# Substitutions in a minibinder against a mannose-binding lectin

The target is a mannose-binding lectin from Mycobacteriales, or possibly one domain of it.

Target sequence: MGDTLTEGQKLEKGGSLTSNNGAYTLTLQDDGNLVLEARGQAVWSTSTNGQDVVRAEVQTDGNFVLYTSEKPVWHTDTKGKKDVKLVLQDDRNLVLYAADGPAWSSKTETSEPPPPAPEAAAPEPEVAPAAVEEPAPPAGT

Starting binder: MKTLKDLVREYLESGGDLDIAMEIHDYVKEETGDEELLRRIAESNQSPEAMEKFYRELLAELEAKS

Modelled complex:
Amino acid sequence: MGDTLTEGQKLEKGGSLTSNNGAYTLTLQDDGNLVLEARGQAVWSTSTNGQDVVRAEVQTDGNFVLYTSEKPVWHTDTKGKKDVKLVLQDDRNLVLYAADGPAWSSKTETSEPPPPAPEAAAPEPEVAPAAVEEPAPPAGT
Amino acid sequence: MKTLKDLVREYLESGGDLDIAMEIHDYVKEETGDEELLRRIAESNQSPEAMEKFYRELLAELEAKS
Repeated sequence: MGDTLTEGQKLEKGGSLTSNNGAYTLTLQDDGNLVLEARGQAVWSTSTNGQDVVRAEVQTDGNFVLYTSEKPVWHTDTKGKKDVKLVLQDDRNLVLYAADGPAWSSKTETSEPPPPAPEAAAPEPEVAPAAVEEPAPPAGT
Repeated sequence: MKTLKDLVREYLESGGDLDIAMEIHDYVKEETGDEELLRRIAESNQSPEAMEKFYRELLAELEAKS
């Protein structure tokens, strides 16, 4: 899927975008939340967890919309923009671009360099990022 | 005919019915032509909570003008 959705494309449950630098992901989780993560730590989301969101779609009318089976539950409110694409950028920002420039963003850009990728050169032993992080307990009592 | 204030109030009373948010978009574009408001709305829409916060503030602005 890469780092970009163009008009007519969508994420379905479990679908994701990954920034070109590999540090950031945007995932439509099975719980209905659309979550931007940096190294597996959530930095932004649509806060739609608990709603049965089945797709997040970049529409040909210029809007980016999260849907349950029949009902929209969140949008960028960009209907009317032309030639839109949603880009997860290497500066951590999620931006919906239109032909006339940026139309919406998550406002999550950072000036800090991304952490080094676990593998930046030759093939190295793969480390599963899902090495057991037990479900994160609430931060300590 | 509903006004912008009426539509914003309905959105908030519905608990964030997005069909109403889409109706607000069409109203602002078609009835007011207020492109600056459209930009403010989109710029603020990072989550359902952010949308609710924006529209509560907008309602307060609209009520203060009436």

Every structure and binding effect described here is computed rather than measured.

1. Binder Tyr55, in helix 4, only grazes target Asp77, so what does Y55W do? Predicted affinity falls, and the starting design remains the current lead. Trp55 makes no lasting contact with the target, which suggests that the larger ring adds bulk without adding interface.

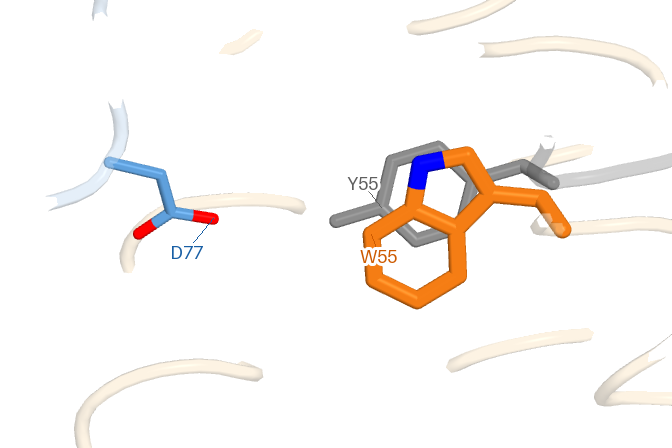
Y55W is shown near target Asp77, with the old side chain gray, the new one orange and the target residue blue. Each close-up shows one of several predicted models, with close polar atoms joined by dashes; a bond that most other predictions lack is treated as absent in the text.

2. Binder Ile41 rests on target Asp77, while loop residue Gln46 touches target Ser106 and hydrogen-bonds with Trp44 and Ser105. How does I41L+Q46T fare? The predicted effect is positive, and both substitutions are carried forward. Leu41 only brushes Asp77. Thr46 keeps the backbone bond to Trp44, loses the Ser105 bond and lies against target Ser106 and Lys107. The shorter threonine may fit this loop better, but neither substitution can be credited alone.

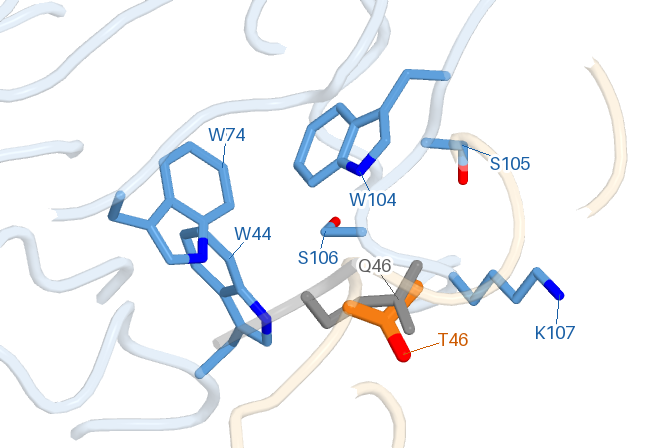
Q46T is shown with target Trp44, Ser105, Ser106 and Lys107.

3. Binder Leu18 lies along target Pro72, Val73, Trp74 and His75, and Ala42 lightly touches target Thr76, Asp77, Thr78, Ala103 and Trp104. What follows from L18K+A42L? The pair is computed to be highly unfavorable, and no reliable binding geometry emerges. A charge on a largely nonpolar patch, crowding at position 42, or both could be responsible.

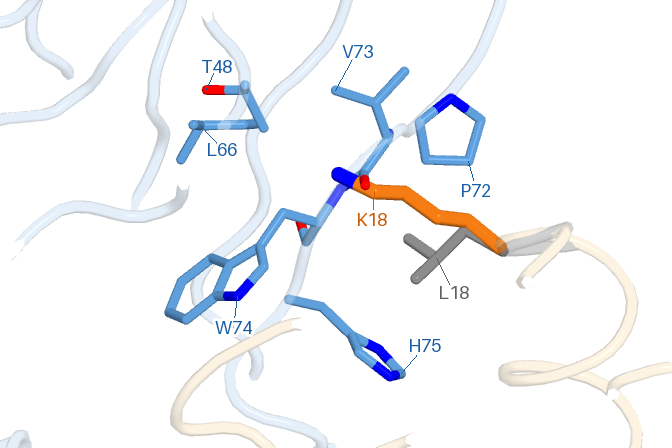
L18K is overlaid on the earlier pose beside target Pro72 through His75.

4. What happens when A42P alone replaces that alanine, which sits in helix 3 near target Asp77 and Ala103? Predicted affinity falls sharply, and the binder's placement becomes uncertain. Proline lacks the backbone hydrogen that helices use for bonding, so it may distort this segment.

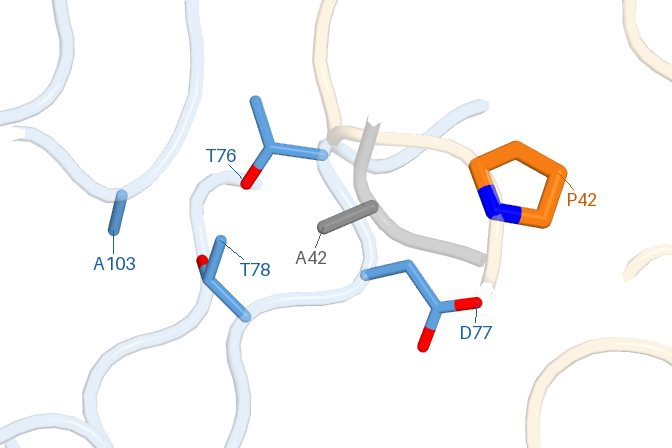
A42P is overlaid on the earlier pose near target Thr76, Asp77, Thr78 and Ala103.

5. Binder Leu41 brushes target Asp77, and loop residue Asn45 hydrogen-bonds with target His75 and Trp104. How does L41K+N45V compare with the current lead? It is far inferior by the score, with no dependable bound structure. Valine's side chain cannot hydrogen-bond, and lysine may disturb nonpolar packing around helix 3, though their effects cannot be separated.

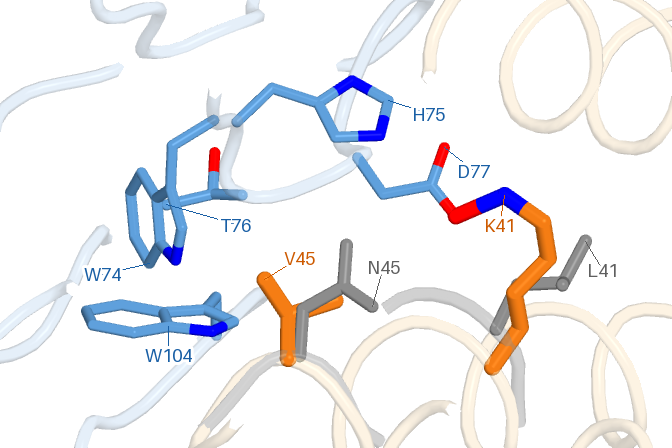
L41K+N45V is shown with target His75, Asp77 and Trp104.

6. What does L41D, by itself, do at the same light contact with target Asp77? The predicted effect is strongly negative, leaving the binding mode unresolved. Repulsion between the two aspartates is plausible, as is a loss of leucine's packing within the binder.

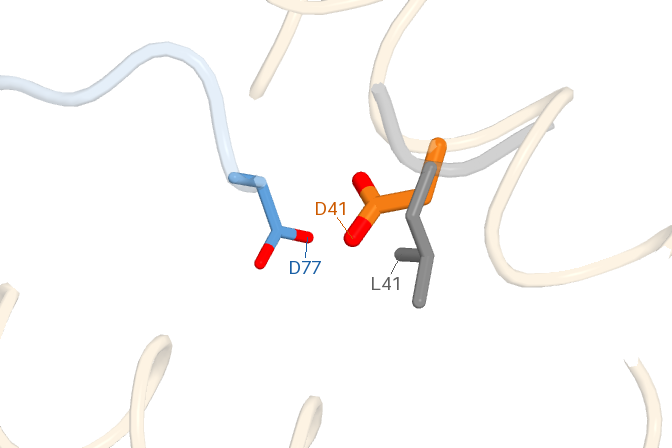
L41D is shown beside target Asp77.

7. With binder Leu18 covering target Pro72 through His75, and Asn45 bonded to target His75 and Trp104, what comes of L18P+N45F? It is predicted to be very harmful, and the new contacts cannot be trusted. Proline may disrupt helix 2, while phenylalanine puts a bulky nonpolar ring among polar groups.

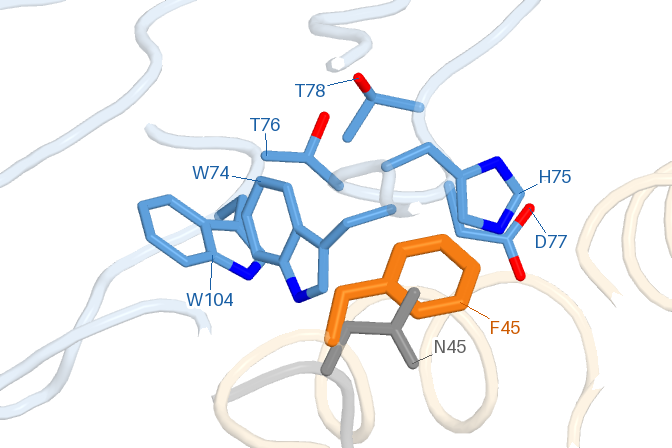
N45F is overlaid on the earlier pose near target His75, Thr76, Asp77 and Trp104.

8. Binder Asn45 bonds to the backbone of target His75 and, through its own backbone, to target Trp104. What does N45K do? Predicted affinity rises greatly, and this variant becomes the current lead. Lys45 gives up the His75 bond but keeps the one to Trp104, stretches along target His75, Thr76 and Asp77, and forms a salt bridge with Asp77. Its long chain and complementary charge probably explain the gain.

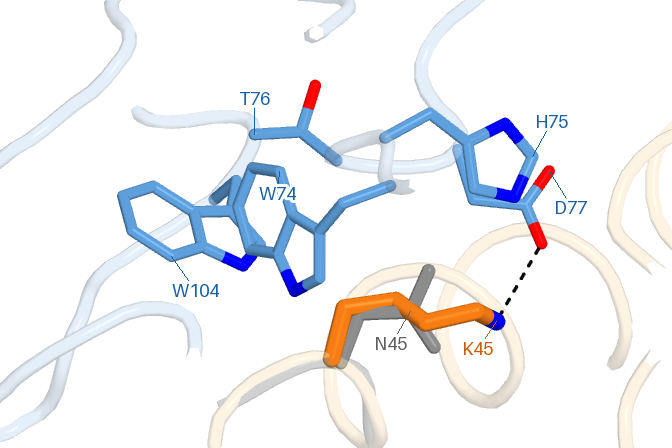
N45K is shown with target His75, Thr76, Asp77 and Trp104.

9. Binder Thr3 has no persistent target contact, and Leu41 just reaches target Asp77. What is the effect of T3S+L41I? It is computed to be very unfavorable, and the binder has no well-defined placement. The contacts do not explain this, especially as the starting design accommodates Ile41.

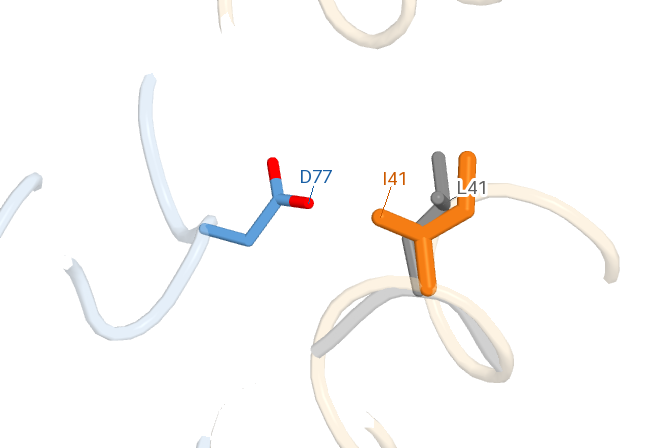
L41I is overlaid on the earlier pose beside target Asp77.

10. Binder Ala42 skims target Thr76 through Thr78, Ala103 and Trp104, so how does A42F turn out? The variant is far inferior by the score and yields no credible complex. There is probably too little room for an aromatic ring.

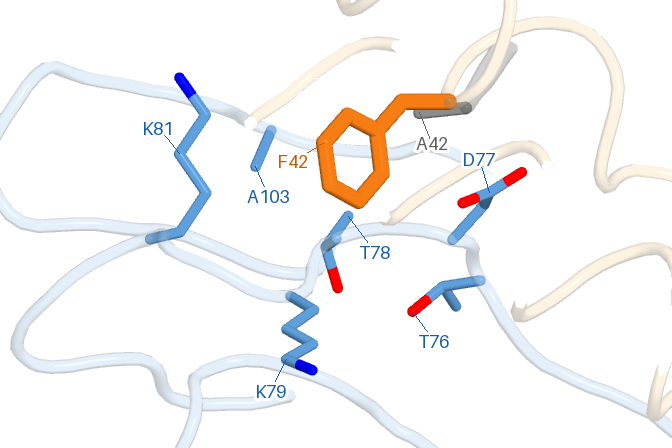
A42F is overlaid on the earlier pose near target Thr76 through Lys79, Lys81 and Ala103.

11. Binder Leu18 contacts target Pro72 through His75, and Lys45 pairs with target Asp77. Where does L18I+K45N leave the design? Predicted affinity falls steeply. Ile18 touches the same residues as leucine, whereas Asn45 regains its bond to target His75 and has no salt bridge. Given step 8, losing the lysine is the likelier cause, although isoleucine may contribute.

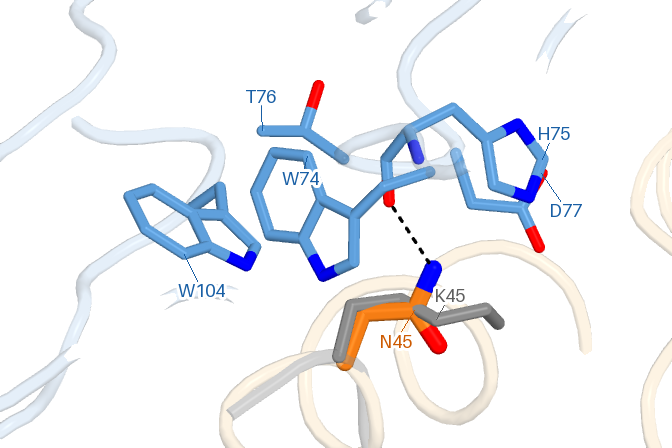
K45N is shown with target His75, Thr76, Asp77 and Trp104.

12. Binder Glu43, in helix 3, leans on target Lys107 and forms a salt bridge with it. Does E43D matter? It is predicted to be harmless but no real help, so the current lead keeps Glu43. The shorter Asp43 hardly reaches Lys107, which suggests that this bridge contributes little.

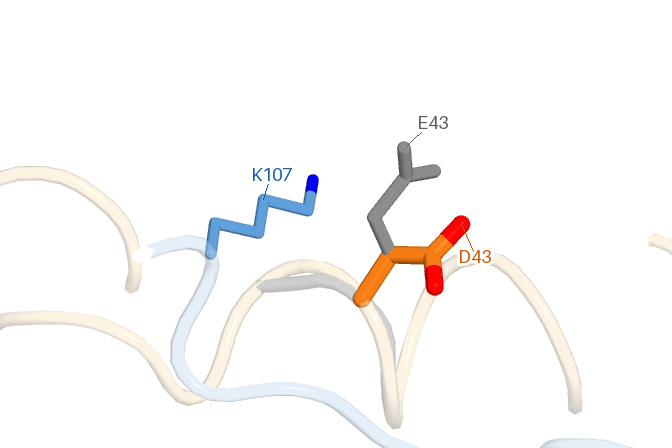
E43D is shown beside target Lys107.

13. Binder Met22, in helix 2, nestles against target Val65, Pro72 and His75. What does M22H bring? The predicted effect is strongly negative, with no reliable docking arrangement. A rigid, polar ring probably cannot follow this largely nonpolar surface as flexible methionine does.

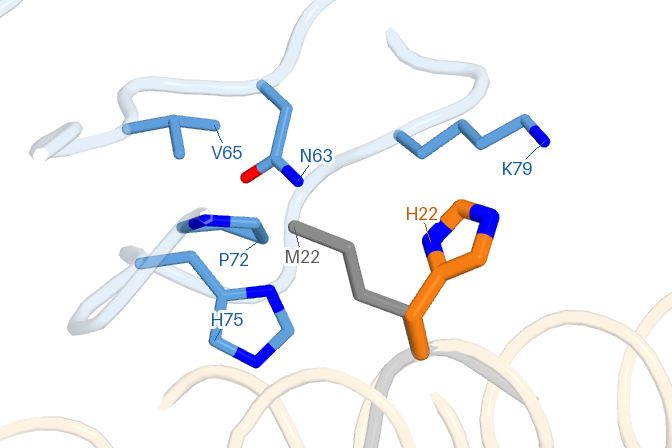
M22H is overlaid on the earlier pose near target Val65, Pro72 and His75.

14. How does A42K fare, given the alanine's light contact with target Asp77 and its neighbors? It is predicted to be very harmful, and the bound geometry is uncertain. Together with the phenylalanine result, this suggests that space is too tight here even for a charge complementary to Asp77.

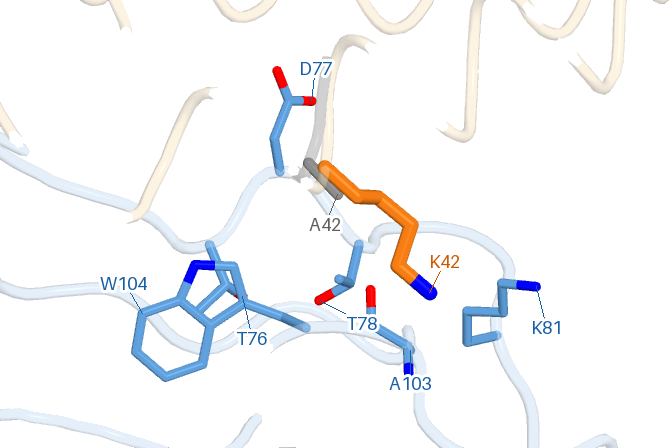
A42K is overlaid on the earlier pose near target Asp77, Lys81, Ala103 and Trp104.

15. Binder Asp19 grazes target Pro72, while Met22 covers target Val65, Pro72 and His75. What results from D19V+M22T? Predicted affinity falls a long way, and no trustworthy interface emerges. Threonine may be too short for the patch, and both new residues are beta-branched, which tends to weaken helices.

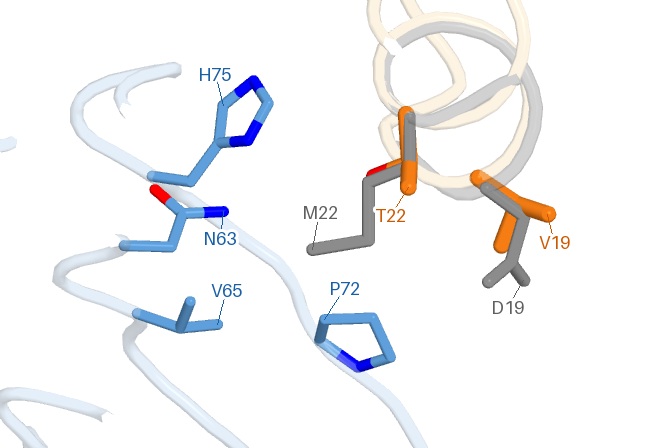
D19V+M22T is overlaid on the earlier pose near target Val65, Pro72 and His75.

16. With binder Met22 on that same patch and Glu43 paired with target Lys107, what does M22G+E43S do? The combination is computed to be highly unfavorable, and the binder cannot be placed with confidence. Glycine removes the side chain and may loosen helix 2. Step 12 hints that the Lys107 bridge matters less, but neither substitution is tested alone.

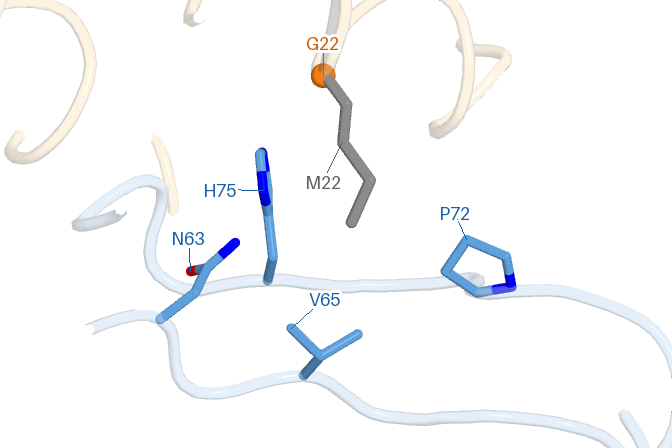
M22G is overlaid on the earlier pose near target Asn63, Val65, Pro72 and His75.

17. What happens when L18W replaces the binder leucine lying along target Pro72 through His75? The variant is far inferior by the score, with no clear binding mode. Tryptophan is hydrophobic too, but is probably too large for this site.

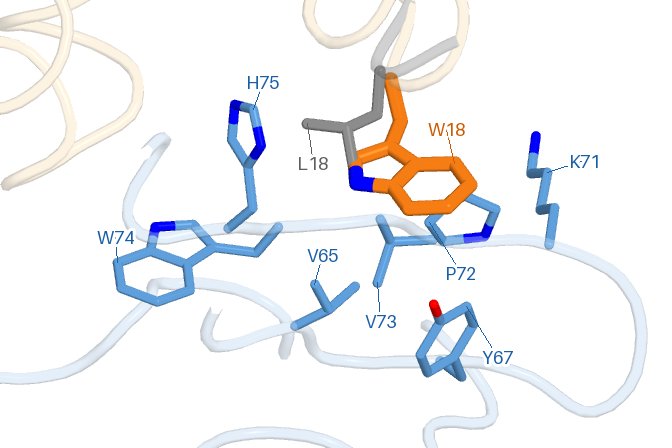
L18W is overlaid on the earlier pose near target Tyr67 and Pro72 through His75.

The best design by prediction is the one from step 8, which carries I41L+N45K+Q46T. It is far superior to the start by the score, and its interface is modelled with confidence.

Final binder: MKTLKDLVREYLESGGDLDIAMEIHDYVKEETGDEELLRRLAESKTSPEAMEKFYRELLAELEAKS

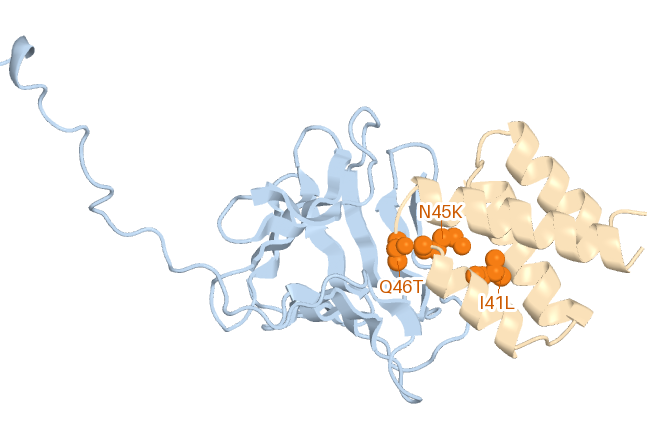
The final complex is shown with the target pale blue, the binder pale orange and the side chains from I41L+N45K+Q46T as orange spheres.

The predictions favor a binder that combines nonpolar packing with well-placed charge. Medium-sized hydrophobic side chains, Leu18 and Met22, cover the target's Val65 and Pro72 through His75. A long, positive side chain at binder position 45 reaches target Asp77 and gives the clearest predicted gain. The backbone of binder Lys45 and Thr46 bonds to target Trp104 and Trp44, respectively.

In the model, binder His25 also hydrogen-bonds with target Asp77 and Lys79, binder Asp26 pairs with that lysine, and binder Pro48 rests on target Ser47, although no step tests these positions. Binder position 43 accepts either acidic residue.

The predictions also favor keeping a small alanine at binder position 42 and leucine at 41, despite their light contacts. They argue against bulk or proline at 42, an acidic residue at 41, an oversized ring at 18, polar or very short replacements at 22, and giving up the lysine at 45.